Reshaping a nanobody against ribosomal protein bS6

The target is bS6, a small ribosomal subunit protein from an unclassified member of the Spirochaetota, and the binder is a nanobody. Every structure and outcome here comes from computer prediction, with no binding measured.

Target sequence: MRPYELTVIFPTEEELYRPAKESVSATLKELGGEIVKEDELGERQLAYEIKDRMRGRYVLYVYKLPPEKVIAAEKVFKLETNILKYLFIRAED

Starting nanobody: QVQLQESGGGLVQPGGSLRLSCAASGFTVSSYAMGWFRQAPGKEREFVAASSQMLLLVNYADSVKGRFTISTDNAKNTVYLQMNSLNSGDTAVYYCAADRRHTVDIDREGLYSYWGQGTQVTVSS

Structure prediction before any mutation:
Amino acid sequence: MRPYELTVIFPTEEELYRPAKESVSATLKELGGEIVKEDELGERQLAYEIKDRMRGRYVLYVYKLPPEKVIAAEKVFKLETNILKYLFIRAED
Amino acid sequence: QVQLQESGGGLVQPGGSLRLSCAASGFTVSSYAMGWFRQAPGKEREFVAASSQMLLLVNYADSVKGRFTISTDNAKNTVYLQMNSLNSGDTAVYYCAADRRHTVDIDREGLYSYWGQGTQVTVSS
């Protein structure tokens, strides 16, 4: 199974960021996924305001998860108030 | 085949404005990292501005913040650089660049695989 990439944008406040970041990794694992790498990429300016924020903290997750489980992960992420945006990317596309 | 064509360069007086355009073909600008770089005579090419719609990113070189604005028109598949309050330090050939990778390092020249031919901007004294 080849790895995929997930980029997630979080709020900048440490008390919101840290639990949300850990919740993403926990969700991937609960769905049977393996996290190959988890890179904290730091704070960046957003191109436009989302959820009243102009800056976000970026994390790259490199993971192995059956493609059919991505929909289940998305349902969880859509309900998380401390995820500003997420993007699933195929590594070779 | 990916192609980028810059236009809109020219001669402008100090304090003036120009808008550069970069028409793209062979890919959709909304799905690529898009950047502007410039090179003055005798200098290294330097970062000016970049954006990624996929990652909600925008970045500007410190020397142009507040004066330059990068924007896109997805319907025309075109990226713009609005340049205001121009000064002699802005004189350079301006290049449009693109890459399909989704990374936060959109200010890095080495990210970009595709480049236009450049358009000359000259700010007369």

Residues are numbered sequentially along each chain, without an antibody numbering scheme. The nanobody sits against several of the target's strands and an adjoining loop. In its CDR2 loop, Met54 rests on target Leu87, Leu55 on Thr7 and Leu87, Leu56 on Ile9, Tyr48, Ile50 and Lys85, Leu57 on Arg44 and Tyr58, and Val58 on Gln45 and Ala47. From CDR3, His102 meets target Ile89, and Val104 meets Leu41, Arg44 and Tyr58. Each design makes replacements in the parent, the best nanobody so far, and is compared with it.

Does valine in place of Leu56 make a better or a worse binder? Prediction: a much worse one. Leu56 combines its packing with a backbone hydrogen bond to target Ala47, while the valine design has no reliable pose. Valine branches right beside the backbone, which may be awkward here.

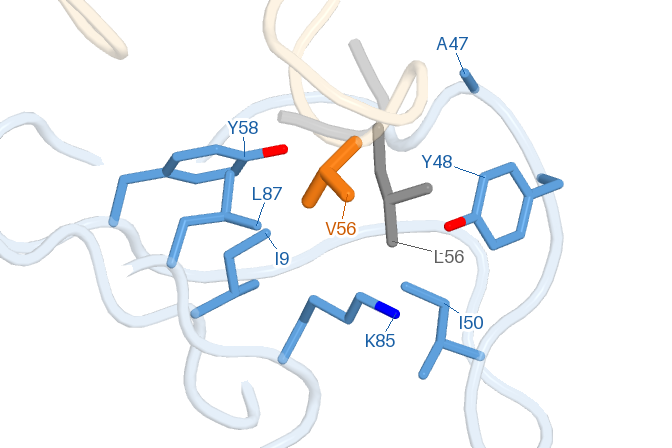
Valine in place of Leu56 near target Ala47, Tyr48 and Ile50, with the old side chain gray, the new one orange and target residues blue. Each close-up shows one of several predicted models, with close polar atoms joined by dashes; a bond that most other predictions lack is treated as absent in the text.

Does tyrosine in place of Leu57 damage binding? Prediction: it does, severely. Leucine lies against target Arg44 and Tyr58, and with tyrosine the nanobody finds no convincing placement. The ring may be too large for that space.

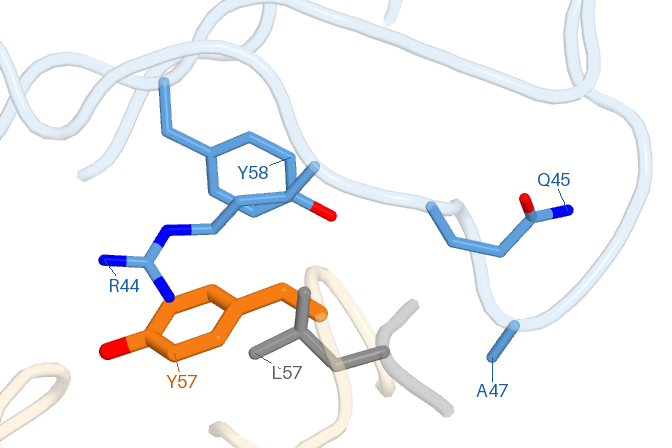
Tyrosine in place of Leu57, with target Arg44 and Tyr58.

Any benefit from tyrosine in place of Leu55, tryptophan in place of Leu57 and tyrosine in place of Arg100? Prediction: none, they are a major liability. Two packed leucines and an arginine that only grazes target Glu92 give way to aromatics, and the pose becomes uncertain. The blame cannot be divided among them.

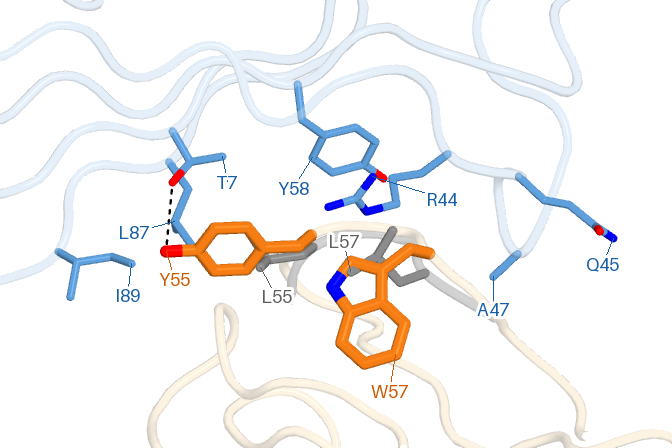
Tyrosine in place of Leu55 and tryptophan in place of Leu57, with target Thr7, Arg44, Tyr58 and Leu87.

Is the binder better or worse with tyrosine in place of Met54? Prediction: neither, it stays comparable. Tyrosine trades methionine's contact with target Leu87 for packing on Ile89 and a hydrogen bond to the Phe88 backbone. Meanwhile, binder Leu55 loses target Thr7 and binder Leu56 loses Ile9, perhaps cancelling any gain. The parent stays.

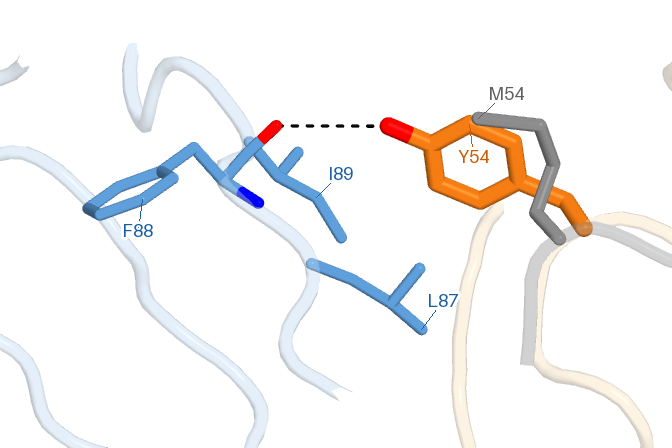
Tyrosine in place of Met54, with target Leu87, Phe88 and Ile89.

Do proline in place of Leu56, isoleucine in place of Val58 and phenylalanine in place of Val104 harm binding? Prediction: they do, badly. Proline lacks an amide hydrogen, and the backbone bond to target Ala47 disappears. Isoleucine adds a backbone bond to target Gln45, while phenylalanine reaches Thr7 and Leu60 but leaves Arg44. Binder Leu55 also loses target Thr7 and its bond to Tyr58. No single cause can be isolated.

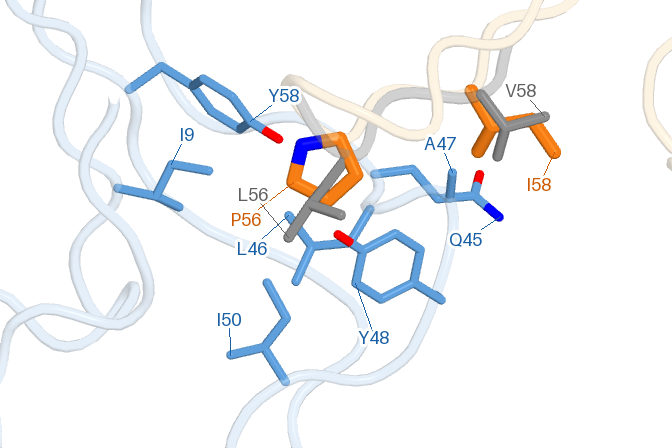
Proline in place of Leu56 and isoleucine in place of Val58, with target Gln45, Ala47 and Tyr48.

Any gain from valine in place of Leu55? Prediction: no, a large loss. The backbone hydrogen bond to target Tyr58 survives, but packing on Thr7 and Leu87 goes, and binder Val104 slips off target Arg44. Valine seems too short to cover this patch.

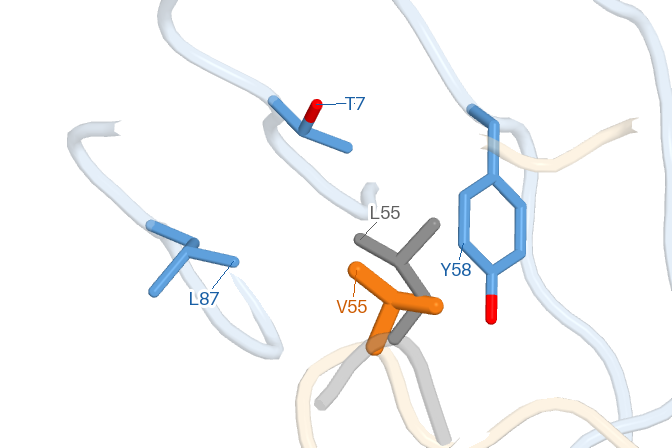
Valine in place of Leu55, with target Thr7, Tyr58 and Leu87.

Does isoleucine in place of Val104 make the binder better or worse? Prediction: worse. Isoleucine keeps valine's contacts with target Leu41 and Tyr58 but loses Arg44. That one extra carbon matters suggests a close fit.

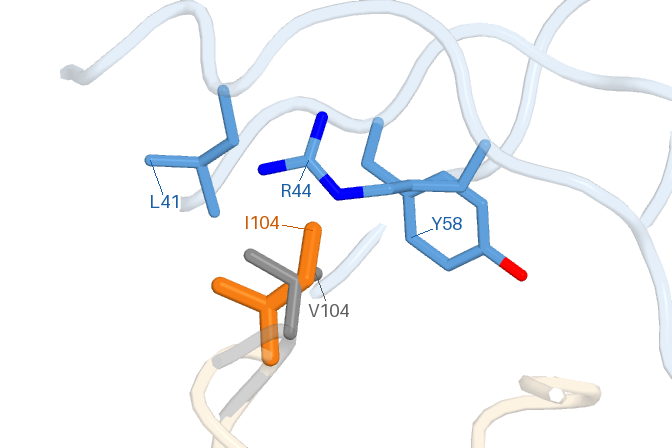
Isoleucine in place of Val104, with target Leu41, Arg44 and Tyr58.

Does aspartate in place of Val58 damage binding? Prediction: it doesn't, binding holds steady. Aspartate still touches target Ala47 but leaves Gln45, and binder Leu56 loses target Ile9. The position may be exposed enough to keep a charge in water. With no gain, the parent is retained.

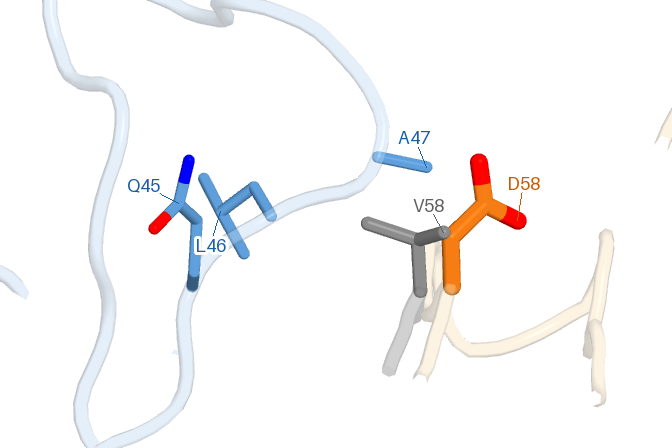
Aspartate in place of Val58, with target Gln45, Leu46 and Ala47.

Any benefit from phenylalanine in place of Leu57? Prediction: none, it is a serious liability. Leucine's seat on target Arg44 and Tyr58 is replaced by no dependable pose. Phenylalanine lacks tyrosine's hydroxyl and fares similarly, which points to the ring itself.

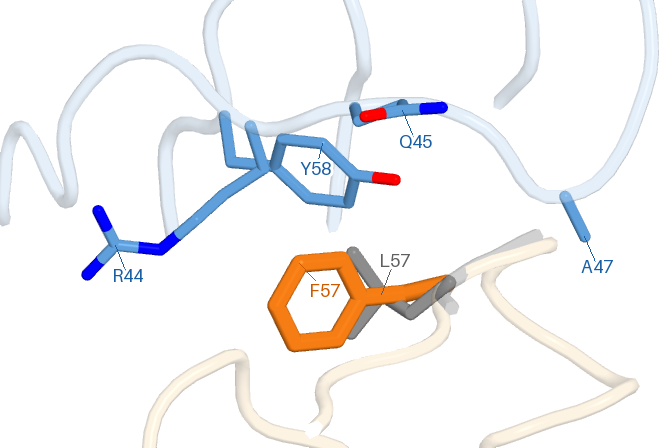
Phenylalanine in place of Leu57, with target Arg44 and Tyr58.

Is the binder better or worse with glycine in place of Val104? Prediction: far worse. The side chain that meets target Leu41, Arg44 and Tyr58 is gone, and no clear pose emerges. Glycine probably leaves a gap and may loosen the loop.

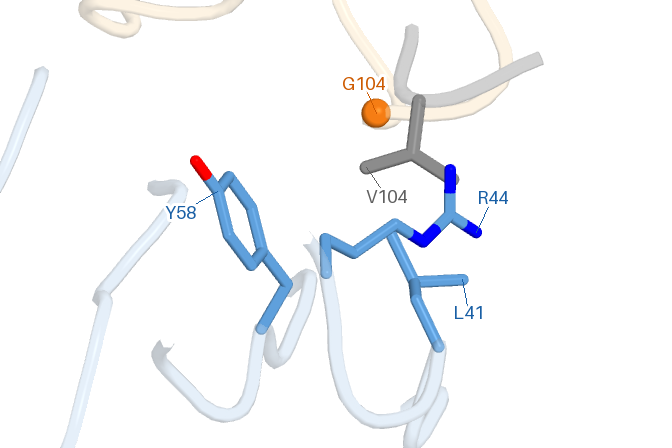
Glycine in place of Val104, with target Leu41, Arg44 and Tyr58.

Does aspartate in place of Val104 hurt binding? Prediction: it does, greatly. Pairing with target Arg44 might look attractive, but the nanobody has no trustworthy placement. Covering target Leu41 and Tyr58 with a charge, as valine does with its methyl groups, would likely cost too much hydration.

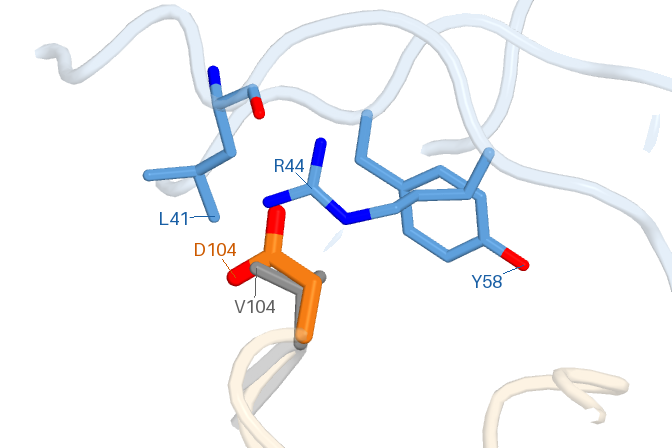
Aspartate in place of Val104, laid onto the parent's pose near target Leu41, Arg44 and Tyr58.

Any benefit from valine in place of Met54? Prediction: yes, binding improves. Methionine packs against target Leu87, whereas valine only brushes Leu87 and Ile89, so these contacts do not explain the gain. This design becomes the parent. In its model, binder Leu56 sits clear of target Ile9 and Ile50, and binder Arg100 forms a salt bridge with target Glu92.

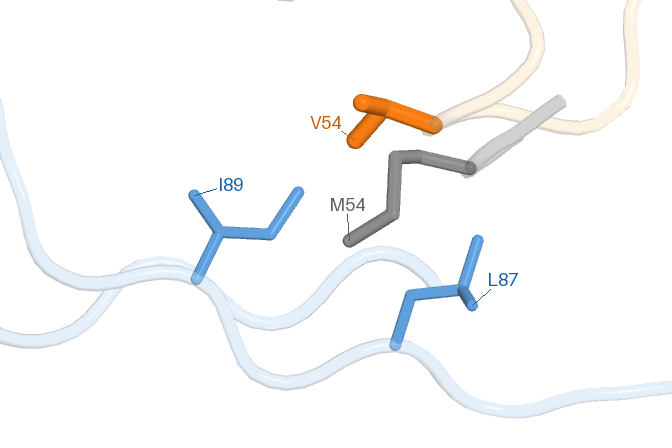
Valine in place of Met54, with target Leu87 and Ile89.

Do serine in place of Leu56, tryptophan in place of Val58 and lysine in place of Arg100 make a better or a worse binder? Prediction: a far worse one. Serine keeps the backbone bonds and adds hydrogen bonds to target Tyr48 and Lys85. However, tryptophan loses the parent's backbone bond to target Gln45, and lysine drops the Glu92 salt bridge. Whichever is responsible, extra hydrogen bonds do not rescue the combination.

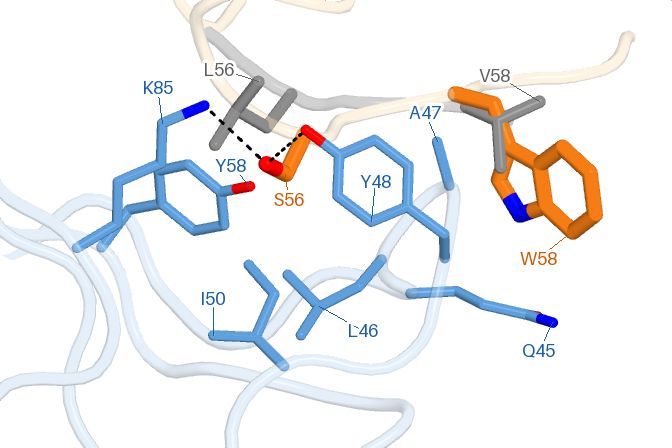
Serine in place of Leu56 and tryptophan in place of Val58, with target Gln45, Ala47, Tyr48 and Lys85.

Does alanine in place of Leu57 damage binding? Prediction: yes, heavily. No settled pose remains, and a lone methyl probably cannot span target Arg44 and Tyr58 as leucine does. Shrinking this side chain appears as costly as enlarging it.

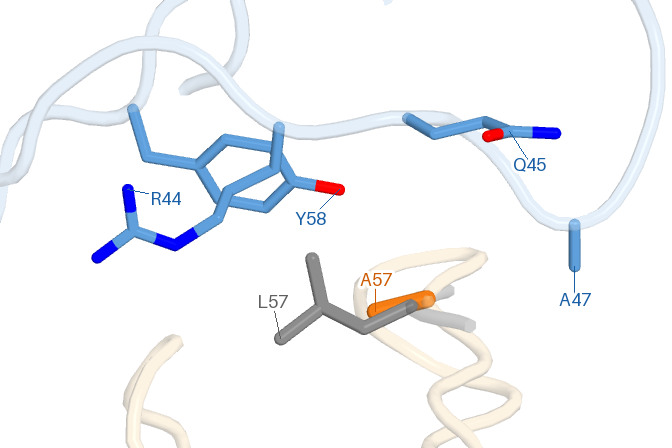
Alanine in place of Leu57, with target Arg44 and Tyr58.

Any gain from tyrosine in place of Val58, tyrosine in place of His102 and glutamine in place of Val104? Prediction: no, a steep loss. The original residues touch target Gln45, Ala47, Ile89 and the patch around Leu41, while the new design cannot be placed with confidence. Glutamine is a suspect given the other results at 104, but it is not tested alone.

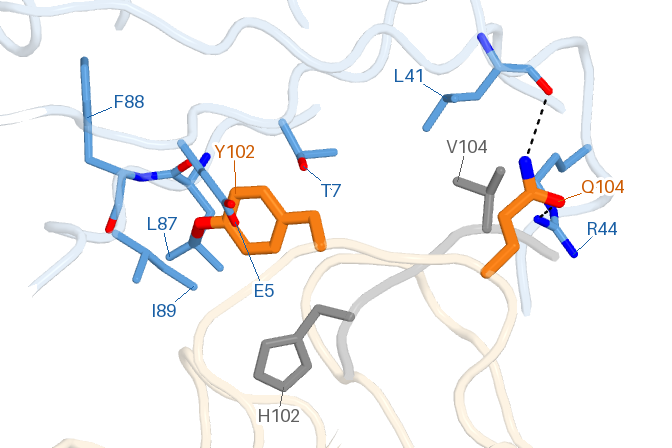
Tyrosine in place of His102 and glutamine in place of Val104, with target Leu41, Arg44 and Ile89.

Is the binder better or worse with asparagine in place of Leu57? Prediction: much worse. Asparagine roughly resembles leucine in shape but is polar, and it yields no reliable pose. The surface formed by target Arg44 and Tyr58 apparently needs hydrophobic character as well as fit.

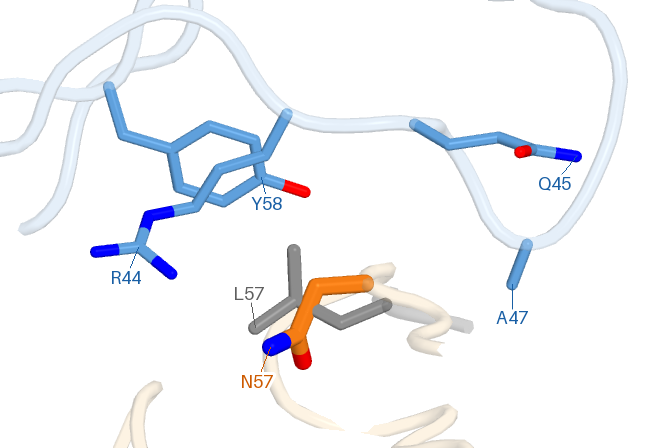
Asparagine in place of Leu57, with target Arg44 and Tyr58.

Does arginine in place of Val104 harm binding? Prediction: it does, sharply. The pose is again undetermined. A long, positive side chain probably crowds valine's spot on target Leu41 and Tyr58 and may repel Arg44.

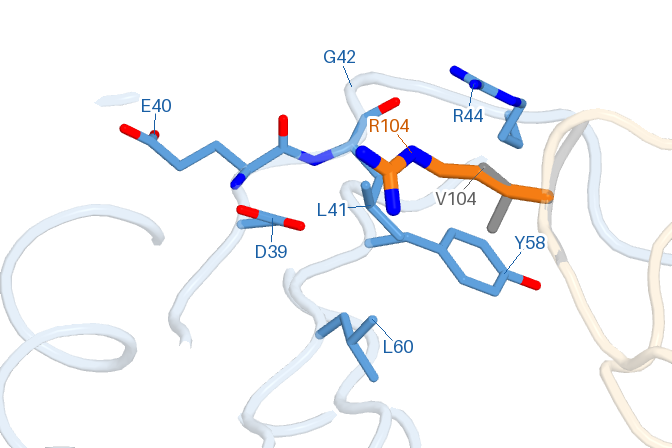
Arginine in place of Val104, laid onto the parent's pose near target Leu41, Arg44 and Tyr58.

Any benefit from alanine in place of Leu56? Prediction: yes, a better binder. Alanine gives up target Lys85 but keeps the packing on Tyr48 and the backbone bonds to Ala47 and Tyr58. Binder Gln53 gains a backbone hydrogen bond to target Tyr48, and binder Val54 and His102 settle on target Leu87, although binder Asp105 loses a salt bridge with target Arg44. A small side chain without valine's branching may let the loop seat more comfortably. This design is the new parent.

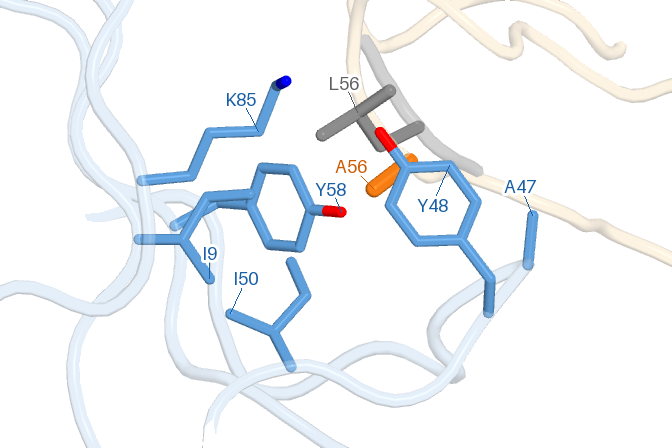
Alanine in place of Leu56, with target Ala47, Tyr48, Tyr58 and Lys85.

Do methionine in place of Val54, lysine in place of Arg100 and lysine in place of Arg108 make a better or a worse binder? Prediction: a better one. The restored methionine rests on target Leu87, as valine does in the parent, and positions 100 and 108 have no lasting target contact before or after. The contacts leave the gain unexplained, and no one replacement can claim it. All three are kept.

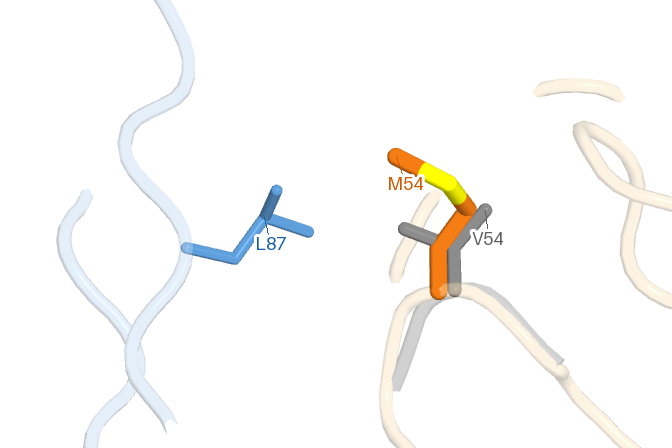
Methionine in place of Val54, with target Leu87.

That design is the best overall, with a confidently modelled interface and predicted binding far better than the start. It differs from the starting nanobody only by Ala56, Lys100 and Lys108.

Final nanobody: QVQLQESGGGLVQPGGSLRLSCAASGFTVSSYAMGWFRQAPGKEREFVAASSQMLALVNYADSVKGRFTISTDNAKNTVYLQMNSLNSGDTAVYYCAADKRHTVDIDKEGLYSYWGQGTQVTVSS

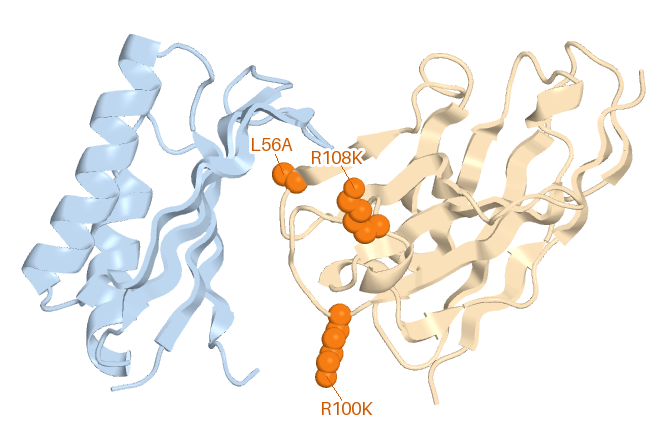
The final complex, with the target pale blue, the binder pale orange and side chains that differ from the start as orange spheres.

For this target, the predictions favor three closely fitted aliphatic side chains on the binder: Leu55 on target Thr7 and Leu87, Leu57 on Arg44 and Tyr58, and Val104 on Leu41, Arg44 and Tyr58. They also favor backbone hydrogen bonds from CDR2 to target Gln45, Ala47, Tyr48 and Tyr58, with a small alanine at binder position 56. Binder positions 54 and 58 look more forgiving, the first accepting methionine, valine or tyrosine and the second valine or aspartate. Binder His102 completes the cover over target Leu87 and Ile89.

The replacements to avoid, by these predictions, are valine at 55 or 56, aromatic, tiny or polar side chains at 57, and glycine, charge or extra bulk at 104.